Mutating an antibody Fv against a phosphohistidine phosphatase

An aspartate, set between two leucines on a helix, lay at the heart of the site on this phosphohistidine phosphatase from Pseudomonadota. Binding effects were derived purely from computation, as were the structures, and nothing was measured.

Target sequence: MKNLFLLRHAKSGWEDPEIADFHRPLSKRGVSDALLLSNYILKNRITFDLVLSSPSERTQATLDLVLTESSSLLNIKLDQSIYCGEAITLLNLIKQQDDVKENILLIGHNPGLQMLAESLIYQRVEKLGTCSFLKLSNFDSWKDLDSNILDLKFFITPKDLIND

Starting Fv: VH: QVQLQESGPGLVKPSETLSLTCAVSGYSFASIGRLGWIRQPPGKGLEWIGSIYIYGLTYYNPSLKSRVTISVDTSKNQFSLKLSSVTAADTAVYYCAGAGILRRVFQNWGQGTLVTVSS VL: QSVLTQPPSVSAAPGQKVTISCSGSSSKFGRLGVSWYQQLPGTAPKLLIYDNNKRPSGIPDRFSGSKSGTSATLGITGLQTGDEADYYCGTLESRSKVVFGGGTKLEIK

Folding the sequences together gives this model.
Amino acid sequence: MKNLFLLRHAKSGWEDPEIADFHRPLSKRGVSDALLLSNYILKNRITFDLVLSSPSERTQATLDLVLTESSSLLNIKLDQSIYCGEAITLLNLIKQQDDVKENILLIGHNPGLQMLAESLIYQRVEKLGTCSFLKLSNFDSWKDLDSNILDLKFFITPKDLIND
Amino acid sequence: QVQLQESGPGLVKPSETLSLTCAVSGYSFASIGRLGWIRQPPGKGLEWIGSIYIYGLTYYNPSLKSRVTISVDTSKNQFSLKLSSVTAADTAVYYCAGAGILRRVFQNWGQGTLVTVSS
Amino acid sequence: QSVLTQPPSVSAAPGQKVTISCSGSSSKFGRLGVSWYQQLPGTAPKLLIYDNNKRPSGIPDRFSGSKSGTSATLGITGLQTGDEADYYCGTLESRSKVVFGGGTKLEIK
């Protein structure tokens, strides 16, 4: 049984319009949200055998905070195609992964990330906001990721974590 | 290339506050995920004092926590260390060192600055 | 003060191989990776190895690292007189706490 986790990077700042999009840093709210998610991941003992990440500054900073006390940080692979990648590009990247990996996290950007999630669970997602964290399951091989409708096991937002 | 440089008084009187700055240059300050302060008493090993994320989150060595403040000023590309109520035991070379984003190790080190605590 | 255990000193002749050990007392030792630093006399530490066995750019492959259980090892082959230095292991523990070993002095005889 495989588990796919999807994460949209934490909120980025718009304070300096001269900074290229690739290099935009996290906002103060983004940092706070990432730390809430870090505590959730640690409390629930969630680990990843592989973490596929966009190389943008905001995605890497999100992972650095979210996985700050997790050995999953040792399993990160940066892939340029995830940076603002379309849903089909993200899908194909995940389908290529070795079945020895049981728990894969993909961290990326909208709209591609939200479209990927919607296509895999075959339903609309209201809003895949920054720092939203999803678990999809009920499949046995990465090559078959899109062969059947996946189960959405959870959909966690920073707002959900503030009241815990 | 990221470059780090410590600065501050080399001599501090007992019971006063040791105050140092670490200036960061070379490229984007945001590409440094966290900065640490490490000290080394003469002839002894390395002791981690504390770390700060560029976003202001701090962690301190429990043995020093009551006396240590680390801060960041992103507008000046500077980090600061304050260690209060110093004694001769605080005489050491003080280093600042940066950990890159997604790295949990100190990759870039300053030259270090000797601080002597003496009356 | 938390300390990882290293031998105080090791020695070897030029051209030979040496290993330096680093051990922790907990089953959680090095779960976030073990690093190694070289400190030449009068200089700042320099990162040699991170994430147990990875070398930063510019570090020659005669430096190697490994970790097994509660122990980690730095290996240095083809020893040169310029390798005479203090060597420290380091780990990141929970709450971003950093722990260094006591250091190992390498003498080239």

Numbering runs sequentially along each chain. The prefixes H: and L: mark the binder's heavy and light chains, and unprefixed residues belong to the target. In the starting model the aspartate, D64, formed a salt bridge with H:R34, while CDR-H3 lay against its helix. CDR-H2 reached L26 and V31, and the light chain covered the stretch from E69 to L74. Each mutant was built on the running best, initially this design.

The first mutant combined H:Y55F, H:R104K and L:L92A. H:Y55 had packed against L26 and V31 and hydrogen-bonded to the L26 backbone. H:R104 had bonded to the backbone of L67 and S70 and rested on L73, while L:L92 grazed T68. Set against the running best, predicted affinity came out far behind. No reliable pose emerged. Phenylalanine lacks the hydroxyl and lysine offers fewer hydrogen-bond donors than arginine, so either may have cost an anchor.

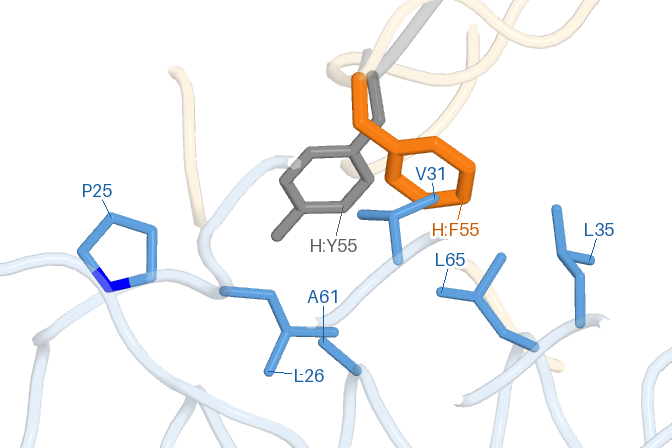
H:Y55F laid onto the earlier pose near L26 and V31, with the old side chain gray, the new one orange and target residues blue. Throughout, dashed lines are the polar contacts of just the one model drawn; some don't hold up in repeat predictions, and the text doesn't count them.

Next came H:I101S, H:R104F and L:R95K. H:I101 had packed against Q60, H:R104 had held the loop around S70, and the L:R95 backbone had bonded to E69. With these in place, the target was predicted to be engaged far worse than by the running best. The complex could not be modelled with confidence. Serine offers little packing surface and phenylalanine cannot donate hydrogen bonds, so both CDR-H3 mutations were plausible causes.

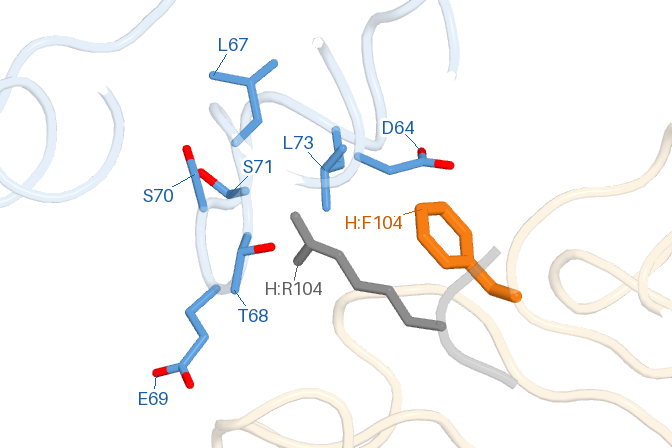
H:R104F with D64, L67, S70 and L73.

H:A30T, L:R31K and L:R95K were then combined. H:A30 had only brushed E57, whereas L:R31 bonded to the E69 backbone and L:R95 to E69 through its own backbone. Judged against the running best, the set conferred improved predicted binding, and it was carried forward. H:T30 still only brushed E57, L:K31 packed against S71, and L:K95 kept the backbone bond, which needs no particular side chain. The gain could not be assigned to any one mutation.

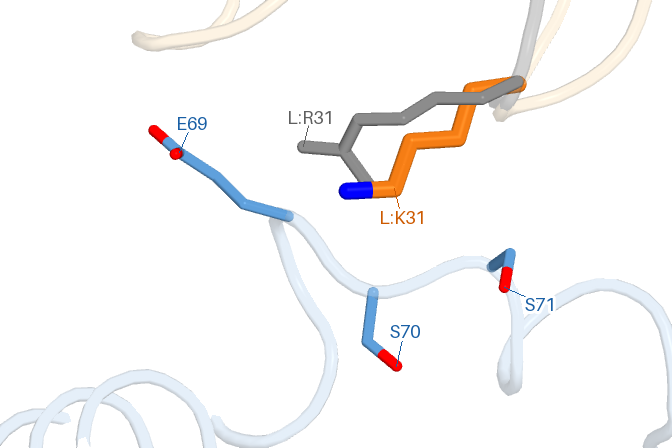
L:R31K beside E69, S70 and S71.

H:L102E altered a leucine that packed among Q60, L63, D64 and I76 and bonded to D64 through its backbone. In silico, it lowered affinity sharply, and no dependable pose was found. A carboxylate here would be partly buried against aliphatic side chains and close to the negative charge of D64, which probably explained the loss.

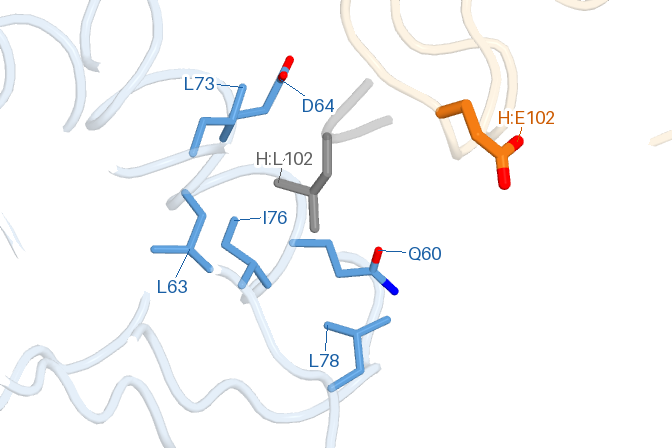
H:L102E superposed on the earlier pose among Q60, L63, D64 and I76.

L:L92Y replaced a CDR-L3 leucine that scarcely reached T68. Computed binding came out stronger than for the running best, and the tyrosine was kept. It made no steady contact with the target. Elsewhere, H:Y53 gained packing and a hydrogen bond with D64, while H:L57 left L35 and H:R104 stopped packing against T68. The benefit was presumably indirect, perhaps through the seating of neighbouring loops.

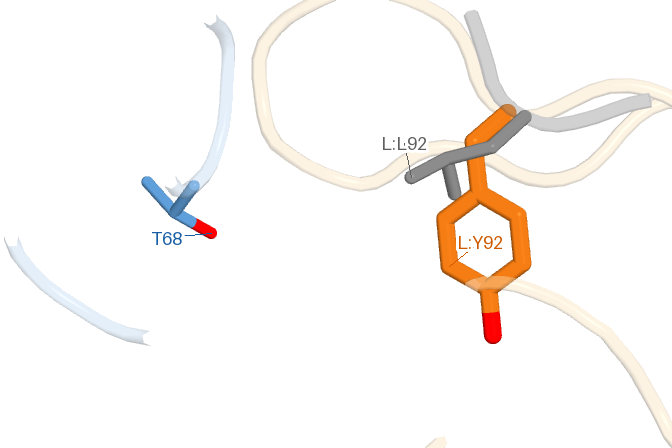
L:L92Y and the target's T68.

H:G56I added a side chain at a CDR-H2 position with no steady target contact. The variant's predicted affinity fell far behind that of the running best. H:I56 packed against V31 and H:I101 reached E57, but H:Y55 lost its packing and hydrogen bond with L26, and H:F29 left E57. In this setting, the branched residue seemed to disturb the adjacent tyrosine.

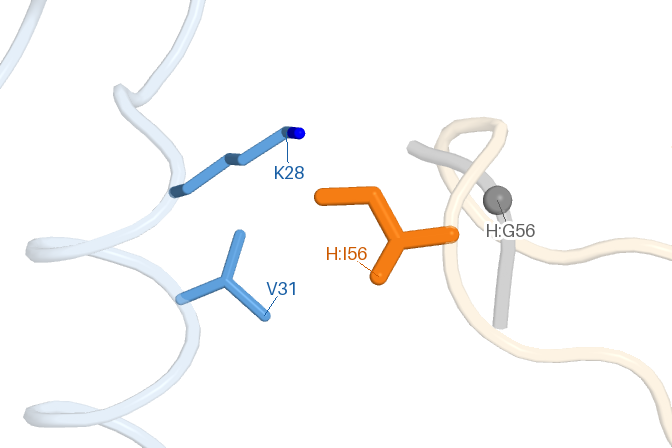
H:G56I near K28 and V31.

H:I101L exchanged an isoleucine, by then packed against Q60, A61 and D64, for its isomer. With it in place, the modelled target was engaged worse than by the running best. Leucine kept Q60 and A61 but traded D64 for E57. H:T30 gained a hydrogen bond to E57, while H:Y55 and H:F29 lost contact with that residue. Since hydrophobicity hardly changed, the helix surface probably preferred the shape of isoleucine.

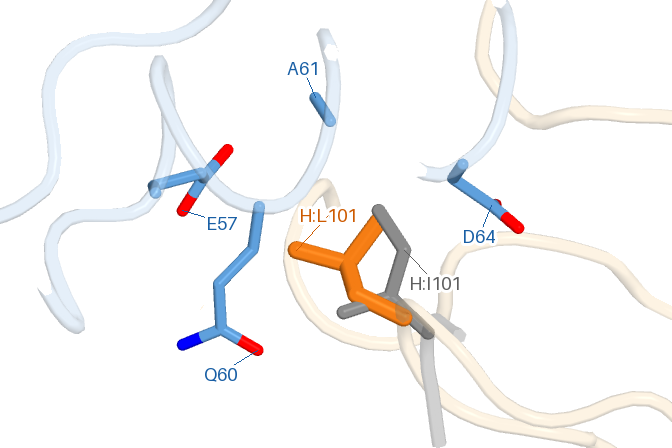
H:I101L with E57, Q60, A61 and D64.

Another mutant carried H:R104L, L:S94Y and L:S96G. The arginine now formed a salt bridge with D64, bonded to the D64 backbone and to T68, and packed against L73. L:S94 grazed E69, and L:S96 grazed T68 and E69. Relative to the running best, the combination greatly diminished predicted binding and yielded no trustworthy pose. Leucine could supply none of the arginine's polar bonds, although the serine mutations may also have contributed.

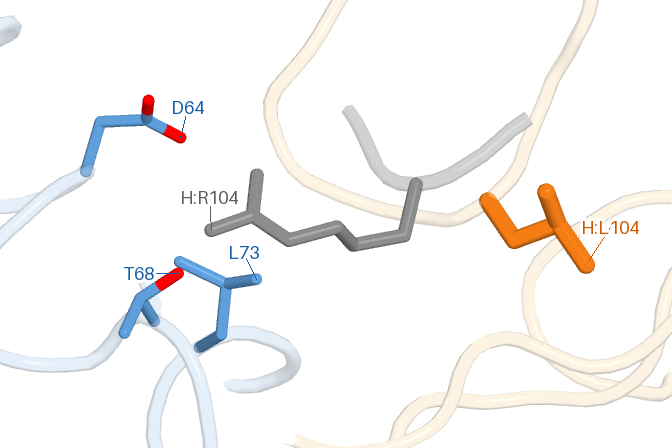
H:R104L placed on the earlier pose with D64, T68 and L73.

H:I101Y was tested with L:L32S and L:E93V. H:I101 had lain on the D64 helix, L:L32 had packed against E69 and S70, and L:E93 had no steady contact. In silico, affinity dropped steeply. H:Y101 packed against E57 and A61 but not Q60 or D64, L:S32 merely skimmed L73, and L:V93 remained out of contact. H:T30 and H:S31 gained bonds to E57, while H:Y55 lost E57 and A61. The ring may have fitted the helix poorly, but its effect was not isolated.

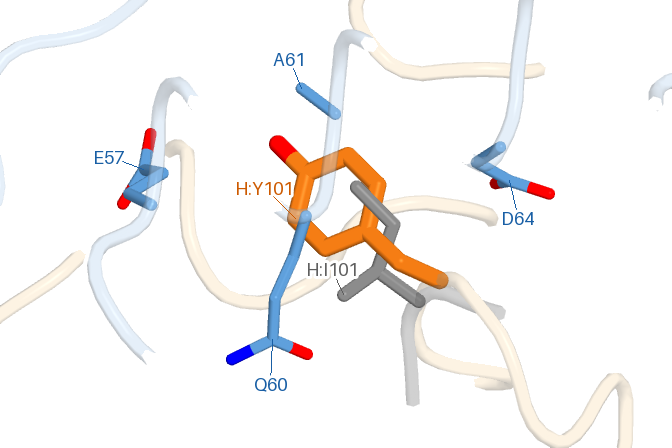
H:I101Y with E57, Q60, A61 and D64.

H:Y53M, L:K31R and L:S96H followed. H:Y53 had bonded to D64 and packed against it and L65, L:K31 had rested on S71, and L:S96 had brushed T68 and E69. Predicted binding came out about equal to the running best, which was retained. H:M53 made no steady contact, but H:Y55 took over D64 and L65, giving up P25 and its bond to L26. L:R31 formed a salt bridge and hydrogen bond with E69, and L:H96 bonded to T68. Gains and losses apparently cancelled.

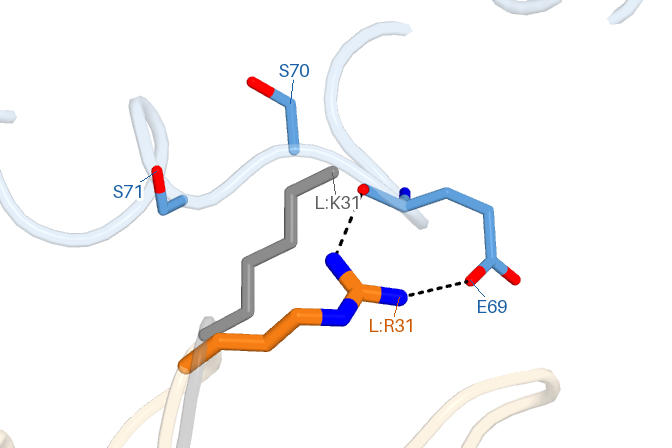
L:K31R beside E69, S70 and S71.

L:S94A removed the hydroxyl from a serine at the fringe of E69. Against the running best, its computed affinity came out far behind. The alanine had no steady target contact, and H:L57 regained L35. These contacts did not explain so large a loss, although the serine may have helped to shape CDR-L3.

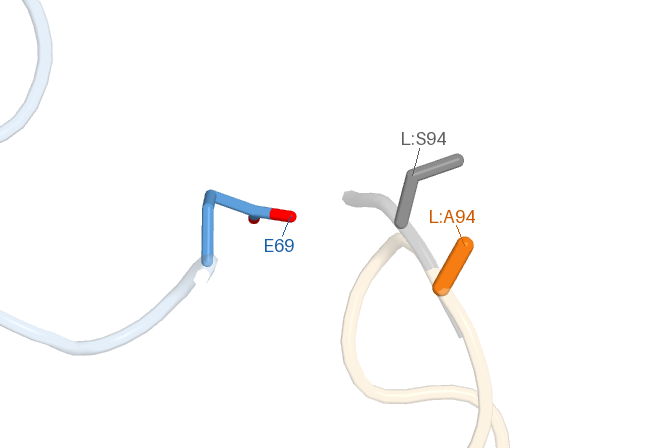
L:S94A and the target's E69.

H:I54N put a polar residue at a CDR-H2 position lacking steady contact. The target was predicted to be engaged about as well as by the running best, and the mutation was not adopted. H:N54 just reached E57. D64 lost its salt bridge with H:R34 and its bond with H:Y53, but H:Y55 bonded to it and packed against L65, and H:L57 met V31. This exchange of partners may have preserved the balance.

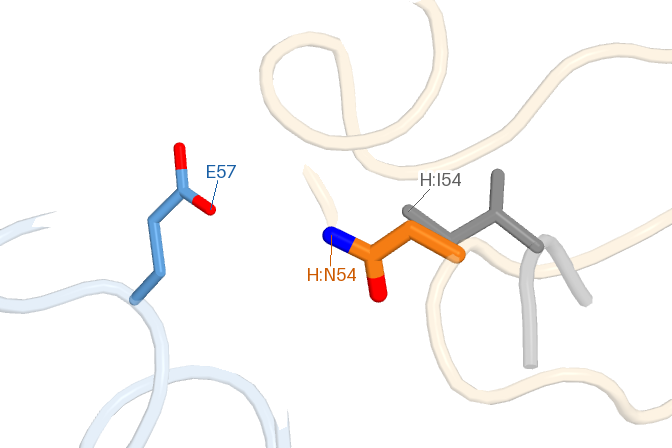
H:I54N and the target's E57.

H:F29Y, H:R104Q and L:G33H were introduced together. H:F29 had packed against E57, H:R104 had engaged D64, T68 and L73, and L:G33 had grazed L74. Judged against the running best, they conferred much weaker predicted binding, with no credible pose. Glutamine can hydrogen-bond but lacks the charge and reach of arginine, a possible cause alongside crowding by the new histidine.

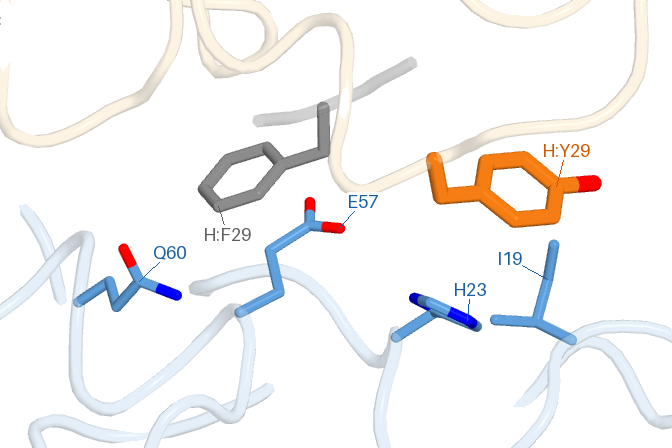
H:F29Y near H23, E57 and Q60.

The next mutant joined H:R34H, H:Y55F and H:I101T. H:R34 had paired with D64, and H:I101 had packed along its helix. H:Y55 had lain against P25, L26, V31 and A61, bonding to E57 and the L26 backbone. In silico, affinity was greatly reduced, and the pose was left uncertain. A charge, a hydroxyl and some nonpolar surface were removed at once, so their costs could not be separated.

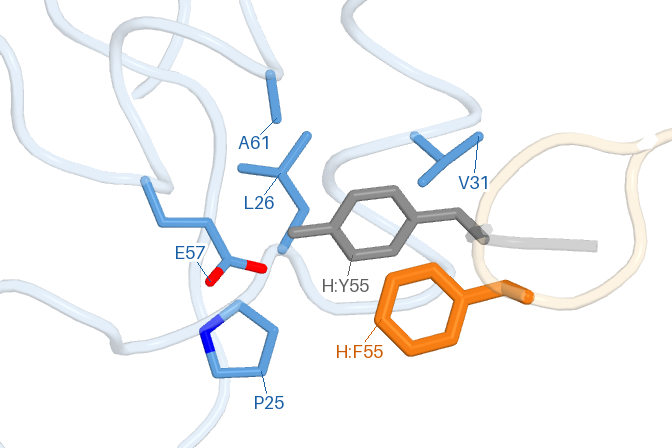
H:Y55F overlaid on the earlier pose with P25, L26, V31, E57 and A61.

H:I54N and H:G56I, at positions without steady contact, were then combined with L:L32S, which replaced the leucine on E69 and S70. Modelled binding came out about equal to the running best, which stayed in place. The pose shifted, with H:N54 skimming P25, L26 and V31, H:I56 packing against K28 and V31, and L:S32 brushing S71 to L73. H:L57 gained V31 and L35, while H:Y55 lost packing with L26 and V31. The new arrangement seemingly accommodated H:G56I, so its earlier penalty depended on context.

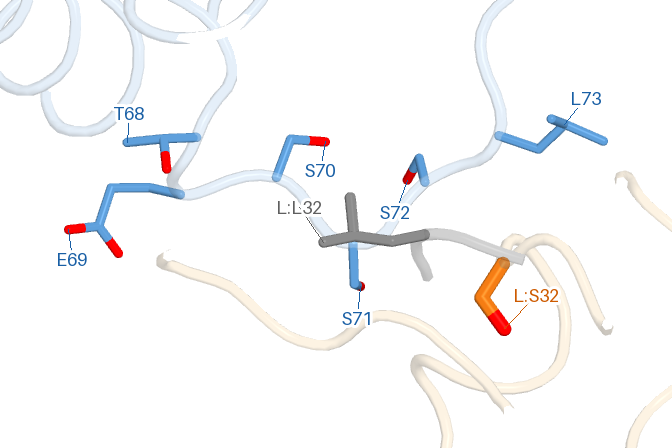
L:L32S beside the stretch from T68 to L73.

H:Y53N, H:Y55L and L:S96R replaced the tyrosine on D64 and L65, the tyrosine spanning L26 and E57, and a serine bordering T68 and E69. Predicted affinity came out far behind the running best. H:N53 made no steady contact, and H:L55 kept only V31. L:R96 bonded to T68 and formed a salt bridge with E69, but this apparently could not offset the loss of both aromatic side chains.

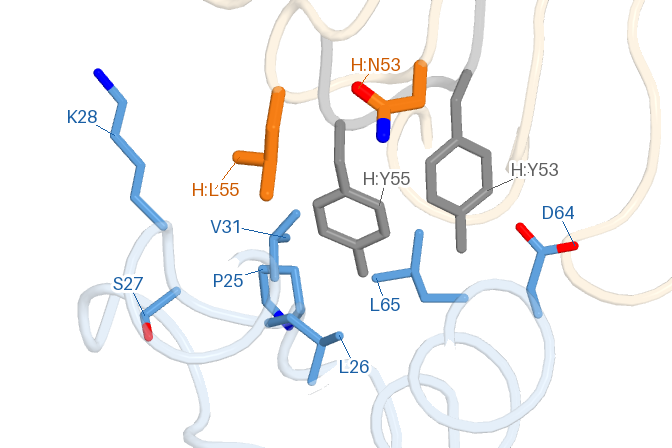
H:Y55L and H:Y53N with L26, V31, D64 and L65.

H:Y55G, H:R104N and L:S94K altered the same tyrosine near L26, the arginine on D64 and T68, and the serine beside E69. With them in place, computed engagement was far worse than for the running best, and no convincing pose was obtained. Glycine offers no side chain and asparagine is short and neutral, so two anchors were probably lost, although L:S94K may have added to the damage.

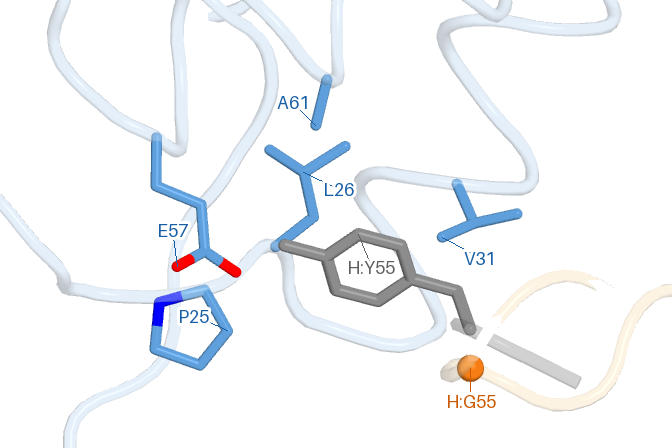
H:Y55G mapped onto the earlier pose with P25, L26, V31, E57 and A61.

The best design overall carried H:A30T, L:R31K, L:L92Y and L:R95K. It was predicted to bind far better than the starting Fv, with a confidently modelled interface.

Final Fv: VH: QVQLQESGPGLVKPSETLSLTCAVSGYSFTSIGRLGWIRQPPGKGLEWIGSIYIYGLTYYNPSLKSRVTISVDTSKNQFSLKLSSVTAADTAVYYCAGAGILRRVFQNWGQGTLVTVSS VL: QSVLTQPPSVSAAPGQKVTISCSGSSSKFGKLGVSWYQQLPGTAPKLLIYDNNKRPSGIPDRFSGSKSGTSATLGITGLQTGDEADYYCGTYESKSKVVFGGGTKLEIK

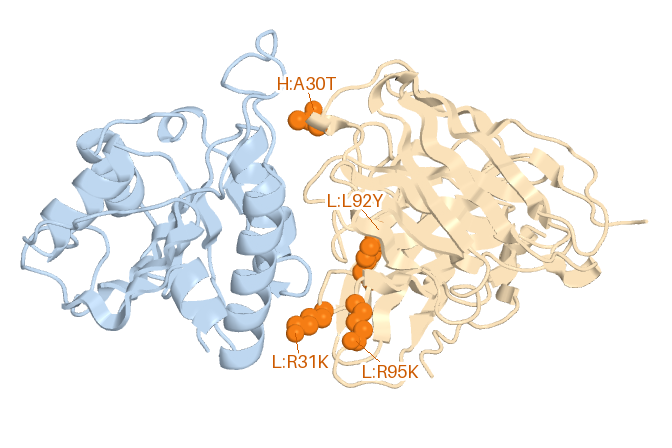
The whole final complex, with the target pale blue, the binder pale orange and side chains that differ from the start as orange spheres.

The predictions favored a binder centred on D64 and its helix. They supported leucine at H:102, against L63 and I76, and isoleucine at H:101, against Q60 and A61. They also favored arginine at H:104, serving D64 and T68, and tyrosine at H:55, providing both a ring and a hydroxyl near L26 and E57, although these two were only ever replaced alongside other mutations. H:R34 and H:Y53 added bonds to D64 that could be lost when H:Y55 stepped in.

In the light chain, the models favored tyrosine at L:92 and serine at L:94, though neither gripped the target, and accepted lysine or arginine at L:31 and L:95. They argued against an acid at H:102, a reshaped side chain at H:101, isoleucine at H:56 on its own, and giving up the heavy-chain anchors for extra contacts around E69.